Engineer: The target is the antitoxin Xre/MbcA/ParS-like toxin-binding domain-containing protein from Xanthomonadaceae, possibly one domain of it: MTPQALERRVLALAAGIVADPEKIDAWYRSDPIAVLGGRTAQTLVAAGAGHEVVGFLLDVLRLERTS

The starting minibinder is: MKEIIKKVKKKFGKFFEDKEIEDILKIAIKIAEESDIEELEKFLFKEFKKLRPFGDDKGWGFHAEIIEILSKSIAKFIKKALSQ

A model of the two together, with the target as the first chain:
Amino acid sequence: MTPQALERRVLALAAGIVADPEKIDAWYRSDPIAVLGGRTAQTLVAAGAGHEVVGFLLDVLRLERTS
Amino acid sequence: MKEIIKKVKKKFGKFFEDKEIEDILKIAIKIAEESDIEELEKFLFKEFKKLRPFGDDKGWGFHAEIIEILSKSIAKFIKKALSQ
Repeated sequence: MTPQALERRVLALAAGIVADPEKIDAWYRSDPIAVLGGRTAQTLVAAGAGHEVVGFLLDVLRLERTS
Repeated sequence: MKEIIKKVKKKFGKFFEDKEIEDILKIAIKIAEESDIEELEKFLFKEFKKLRPFGDDKGWGFHAEIIEILSKSIAKFIKKALSQ
């Protein structure tokens, strides 16, 4: 999967958690993900590790469905 | 209870580094035994927020939503485990 395709998938999954695109974009570019080595989602996608961000977001979405 | 902590770590440990959550859960269980679920959720939210400092101001809204989801899910899990 290309980095652009992974980016689109990450942003689409994030939209399932928060509706506000500005919050999603700020998180994507600026917010470190501690359990993924403290790197941002954008950095992970650019480094070829975007599937780890997808997995993290899927895990969060699964919690919402079982809450 | 050691059994409840083990179960919480098995289900939710992927969202935390291994050693950062155990002390929080010990206190959380005591709160769950003495207080309602809302008080437990507030405690968990506060402690989880400390573990994961927010990025810039624009990103913290998304981060806070994840922490809220975790706090509610873990609180519900602990209350259910104690009622069994």

Analyst: Every structure and outcome here comes from computer prediction, not from an assay.

Engineer: The binder's Phe12 rests on target Leu63, and its Ile69 on target Leu63 and Glu64. After F12L and I69H, is it predicted to attach better?

Analyst: No, about as before, so the starting design remains the template, our best so far. Leu12 only grazes target Leu63, while His69 hydrogen-bonds to target Glu64 and the Ile17 backbone. Polar gains may offset lost packing.

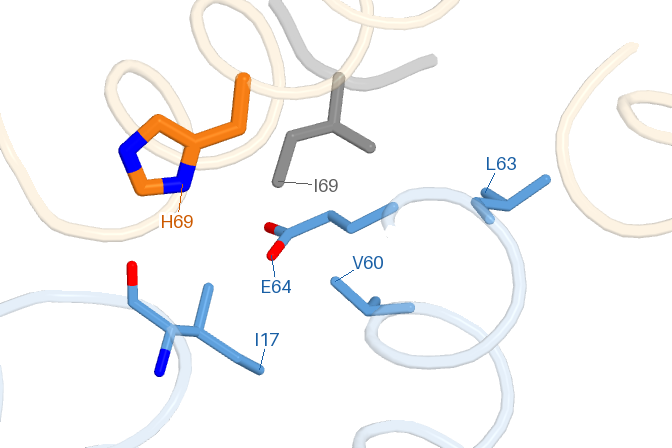
I69H near target Ile17, Leu63 and Glu64, with the old side chain gray, the new one orange and target residues blue. Only one of the repeated predictions is pictured each time, with dashes for its possible hydrogen bonds; the text goes by what most predictions agree on, which may be fewer bonds.

Engineer: Binder Phe16 brushes target Val35, and Phe62 nestles among target Ala14, Ile17, Val18, Ile24, Trp27 and Leu57. Does modelled binding get worse or better with F16L and F62I?

Analyst: Most likely neither, and the template stays. Leu16 has no lasting contact, while Ile62 keeps target Val18, Ile24 and Trp27. Binder Ile66 picks up target Ile17, perhaps compensating for the missing ring.

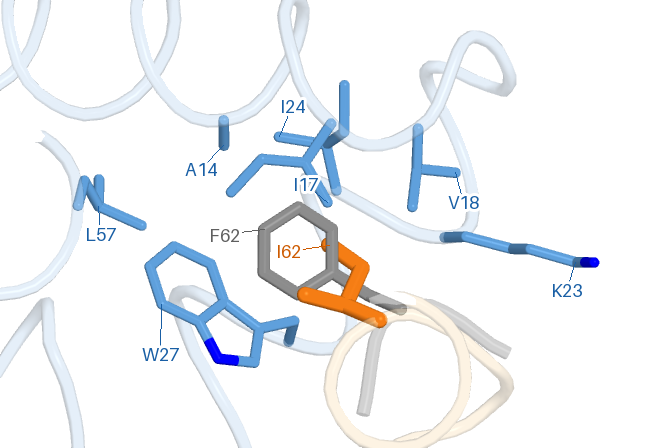
F62I among target Ala14, Val18, Ile24 and Trp27.

Engineer: Phe15, in binder helix 1, lies against target Asp59, Val60 and Leu63, and binder Lys58 skims target Lys23. Would F15V with K58G hurt the predicted grip?

Analyst: Yes, it would weaken greatly, so both are dropped. The binder cannot be placed reliably, leaving no contacts to interpret. Valine may be too short to replace the ring, though glycine could also loosen the loop.

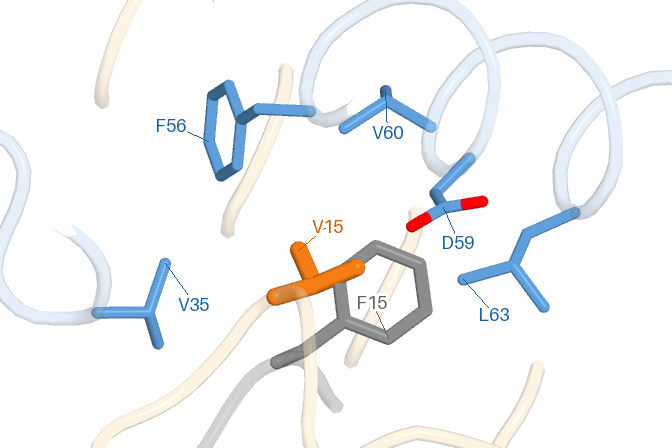
F15V with target Phe56, Asp59, Val60 and Leu63.

Engineer: His63, in binder helix 4, touches and hydrogen-bonds to target Asp31. True or false: H63M would cost some predicted binding.

Analyst: False; it gains, and H63M enters the template. Met63 lies against target Trp27, and binder Glu65 now reaches target Ile17. A flexible, nonpolar side chain beside that aromatic ring seems worth more than the hydrogen bond.

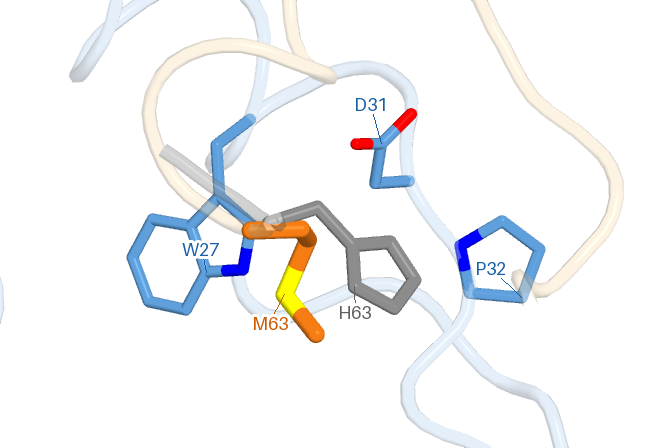
H63M beside target Trp27, Asp31 and Pro32.

Engineer: Lys2, in binder helix 1, has no stable target contact. After K2E, is the binder expected to attach better?

Analyst: No, less well, so lysine stays. Glu2 makes no stable contact either, and the contacts do not explain the loss.

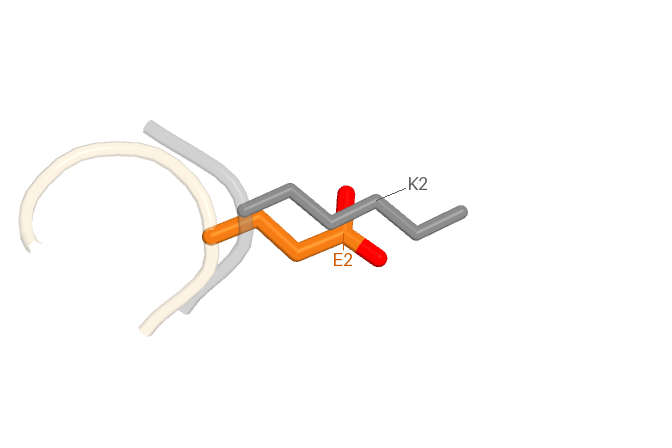
K2E, with no target residue near enough to draw.

Engineer: Binder Lys14 forms a salt bridge with target Asp59, Phe15 covers target Asp59, Val60 and Leu63, and Phe16 grazes target Val35. Is computed binding worse or better with K14I, F15L and F16R?

Analyst: Much worse, most likely, and none is kept. Ile14 touches target Asp59 but cannot pair with its charge, while Leu15 and Arg16 make no lasting contact. Helix 1 probably loses much of its hold.

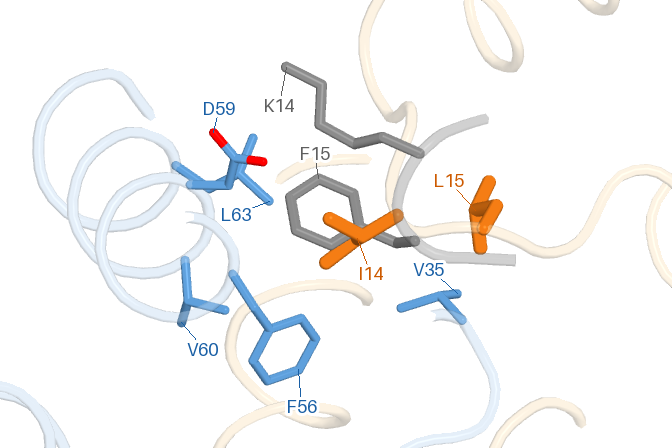
K14I and F15L facing target Asp59, Val60 and Leu63.

Engineer: Binder Lys14 and Phe15 hold that same patch, and Phe62 fills the pocket by target Trp27. Would K14A, F15S and F62Y hurt the modelled grip?

Analyst: Yes, severely, so the template stands. No dependable bound arrangement emerges. Stripping helix 1 of packing while adding a hydroxyl to a nonpolar pocket may disturb both sites.

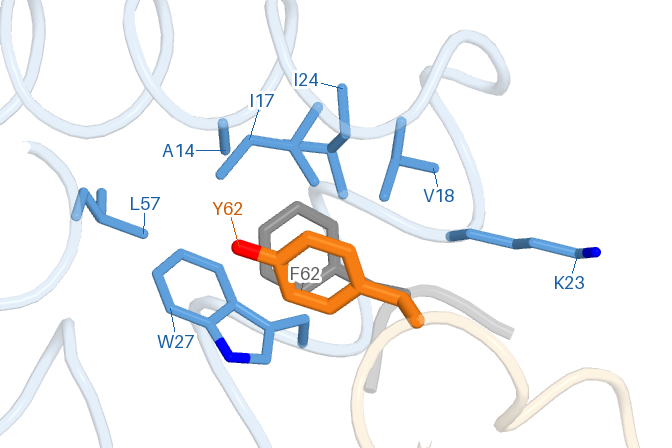
F62Y with target Ala14, Ile24, Trp27 and Leu57.

Engineer: Binder loop residue Arg52 has no regular partner, while Glu65 in helix 4 touches target Ile17 and Val18, close to target Glu64. True or false: R52Q with E65R would cost predicted binding.

Analyst: False; it gains, and both join the template. Arg65 keeps that packing and forms a salt bridge with target Glu64, while Gln52 stays unengaged. Turning repulsion into attraction is a plausible reason, though neither change is tried alone.

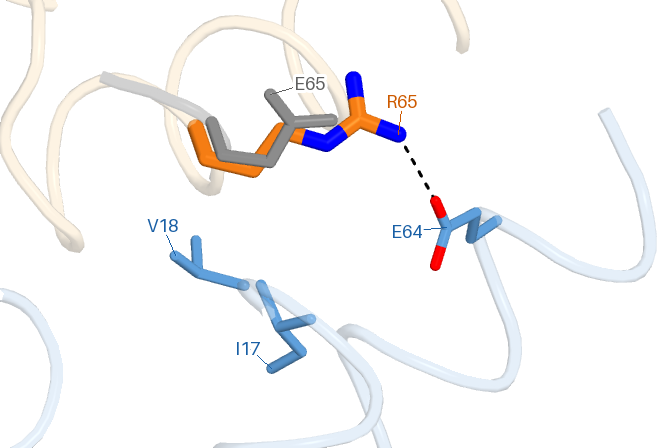
E65R beside target Ile17, Val18 and Glu64.

Engineer: Binder Phe12 leans on target Leu63. After F12Y, is attachment predicted to improve?

Analyst: No, it is about as before, and the change is not adopted. Tyr12 keeps the same contact, suggesting that the hydroxyl adds little.

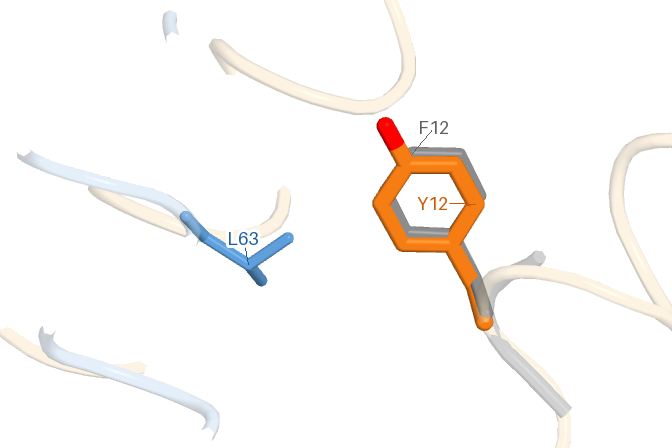
F12Y next to target Leu63.

Engineer: Binder Lys11 has no steady partner, Phe15 sits on target Asp59, Val60 and Leu63, and Glu17 currently touches target Val35. Does modelled binding get worse or better with K11I, F15V and E17D?

Analyst: Worse, most likely, so they are discarded. The binder shifts, Val15 and Asp17 lose contact, and Ile11 only skims the target. Binder Phe12 and Lys14 also lose their partners, which suggests Phe15 helps seat the whole helix.

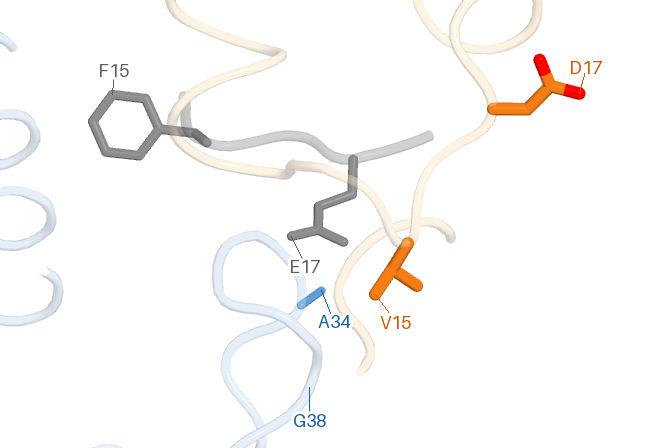
F15V and E17D with target Ala34 and Gly38, the old binder overlaid on the new pose.

Engineer: Binder Val8 and Gly61 make no lasting contact, and Leu70 brushes target Leu63. Would V8A, G61P and L70I hurt the predicted grip?

Analyst: No, they would improve it, and all enter the template. Their own contacts hardly differ, but binder Phe15 gains target Phe56, and Gln52 hydrogen-bonds to the target backbone at Pro32 and Ala34. Proline may stiffen the loop in a useful shape, although its share cannot be separated.

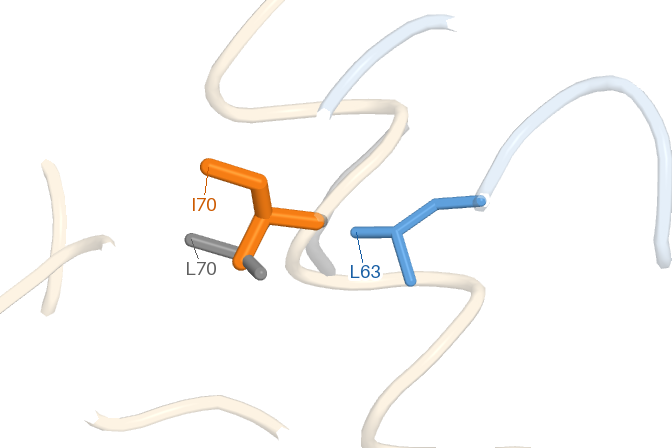
L70I next to target Leu63.

Engineer: Ile69, in binder helix 4, now presses on target Val60 and Glu64. True or false: I69A would cost some computed binding.

Analyst: True, binding is predicted to fall, so isoleucine stays. Ala69 makes only glancing contact with target Leu63 and Glu64. A methyl group is probably too small to fill the space.

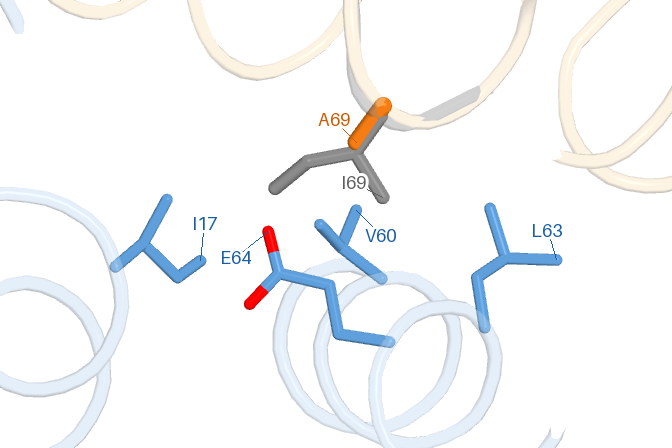
I69A facing target Val60, Leu63 and Glu64.

Engineer: Binder Gln52 bonds to the backbone of target Pro32 and Ala34, and Phe62 occupies its nonpolar pocket. After Q52W and F62L, is the binder expected to attach better?

Analyst: No, less well, and neither is kept. Trp52 adds packing on target Ile33, Ala34 and Phe56 but loses the Ala34 hydrogen bond, while Leu62 falls short of target Leu57. Isoleucine at binder position 62 gives up that contact without evident cost, so the loop change may matter here.

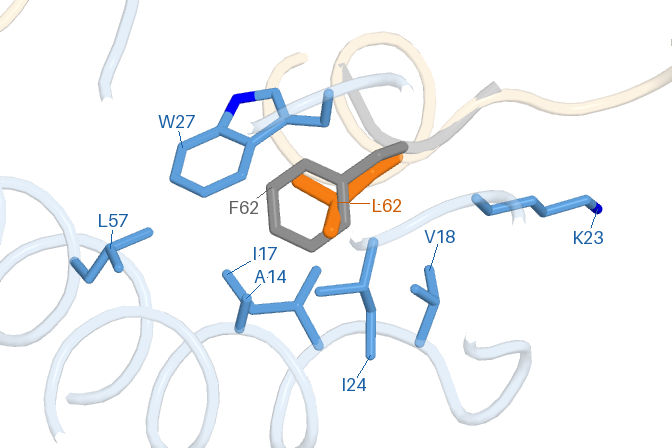
F62L among target Ile17, Ile24, Trp27 and Leu57.

Engineer: Ile66, in binder helix 4, meets target Phe56 and Val60. Is predicted binding worse or better with I66V?

Analyst: Most likely neither, so the template is unchanged. Val66 reaches the same residues, and isoleucine's extra carbon appears dispensable.

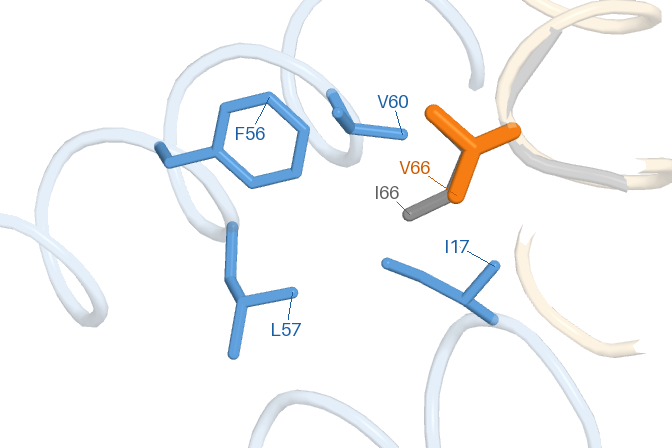
I66V against target Phe56 and Val60.

Engineer: Binder Lys14 pairs with target Asp59, Ile24 in binder helix 2 has no stable contact, the Trp60 backbone bonds to target Lys23, and Ile66 meets target Phe56 and Val60. Would K14P, I24V, W60M and I66V hurt the modelled grip?

Analyst: No, it should hold steady, and the template stays. The salt bridge and backbone bond disappear, Val66 keeps its partners, and binder Pro61 now touches target Lys23. Neither polar link seems essential.

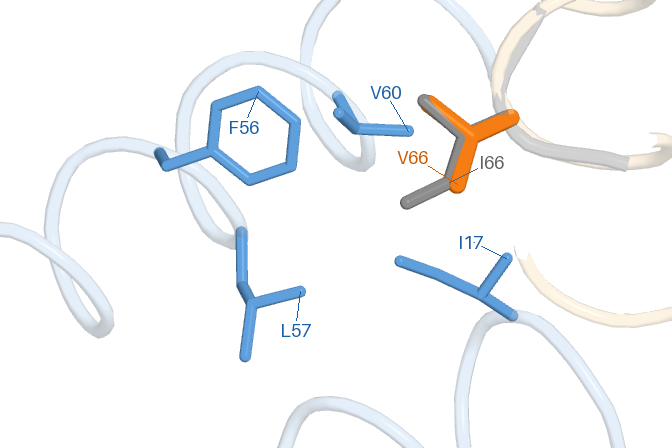
I66V with target Ile17, Phe56, Leu57 and Val60.

Engineer: Binder Phe15 spans target Phe56, Asp59, Val60 and Leu63. Binder Leu51 grazes target Ala34, Gln52 bonds to the backbone there, and Phe62 fills its pocket. True or false: F15I, L51M, Q52I and F62Y would cost predicted binding.

Analyst: True, a great deal, and all are dropped. Ile15 retains only target Leu63, and Met51 and Ile52 are disengaged. Tyr62 bonds to the target's Ala14 backbone and touches Lys23, but loses Leu57. Lost packing and loop bonds probably add up.

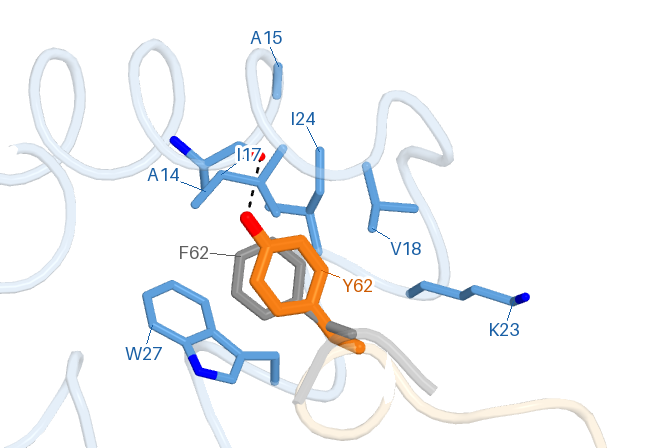
F62Y near target Ala14, Lys23, Ile24 and Trp27.

Engineer: Binder Phe12 rests on target Leu63, Gln52 and Phe62 sit as before, and Arg65 touches target Val18 and pairs with target Glu64. After F12Y, Q52E, F62Y and R65H, is modelled attachment better?

Analyst: No, it is weaker, so the template holds. Tyr12 keeps its contact, Glu52 loses the backbone bonds, and Tyr62 bonds to target Ala14 but leaves Ile17 and Leu57. His65 trades the salt bridge for a hydrogen bond to target Lys23. Any of these losses could contribute; glutamate, unlike glutamine, has no donor for backbone carbonyls.

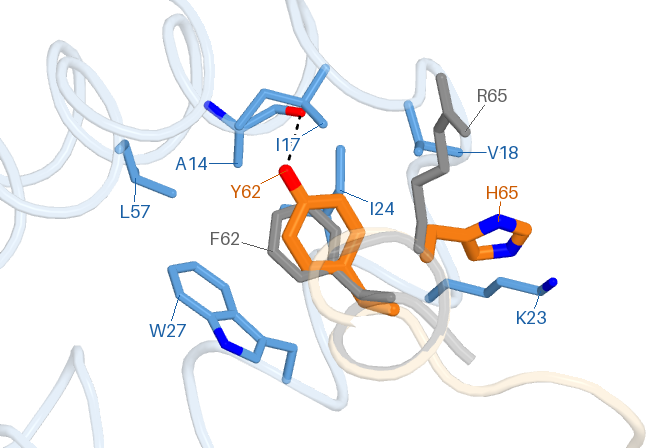
F62Y and R65H with target Val18, Lys23, Trp27 and Leu57.

Engineer: Binder Phe12 touches target Leu63, Ile66 touches target Phe56 and Val60, and binder Glu17 and Asp23 have no steady partners. Would F12Y, E17D, D23V and I66V hurt the predicted grip?

Analyst: No, they would improve it, and this becomes the template. Tyr12 and Val66 keep the same partners, and Asp17 and Val23 have none, so contacts do not explain the gain. F12Y and I66V are each neutral alone, which points to the other changes or to the combination.

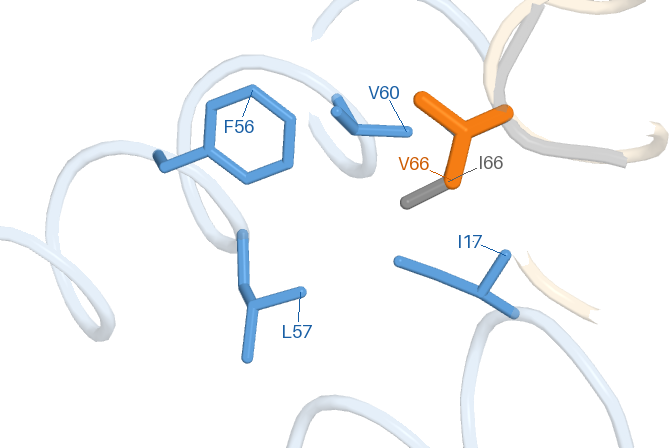
I66V beside target Ile17, Phe56 and Val60.

Engineer: Which design is best overall?

Analyst: The one carrying V8A, F12Y, E17D, D23V, R52Q, G61P, H63M, E65R, I66V and L70I. It has a confidently modelled interface and is predicted to bind far better than the start: MKEIIKKAKKKYGKFFDDKEIEVILKIAIKIAEESDIEELEKFLFKEFKKLQPFGDDKGWPFMARVIEIISKSIAKFIKKALSQ

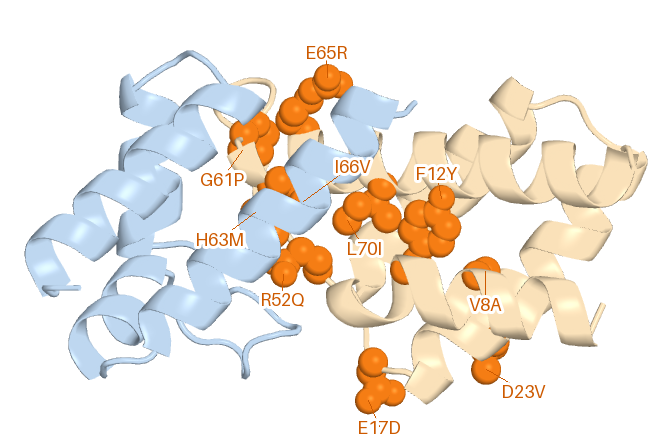
The final complex, with the target pale blue, the binder pale orange and side chains that differ from the start as orange spheres.

Engineer: What does this target want from a binder?

Analyst: The predictions favor nonpolar packing from helices 1 and 4, edged by well-matched polar groups. In helix 1, they favor Phe15 over target Phe56, Asp59, Val60 and Leu63. Every step that shrinks it fares worse, though always alongside other changes. Binder position 12 accepts phenylalanine or tyrosine, and the Lys14 salt bridge looks optional.

In helix 4, Phe62 fills the pocket running from target Ala14 to Leu57. Isoleucine seems tolerated there, while leucine and tyrosine appear only in losing combinations. Binder position 63 prefers methionine to histidine against target Trp27, position 66 takes isoleucine or valine, and position 69 needs more bulk than alanine.

At the edges, the predictions favor binder Arg65 opposite target Glu64, and binder Gln52 donating hydrogen bonds to the backbone of target Pro32 and Ala34, both on evidence from combined changes. They argue against small side chains at binder positions 15 and 69, an acid facing target Glu64, and assuming that a change away from the interface, such as K2E, is harmless.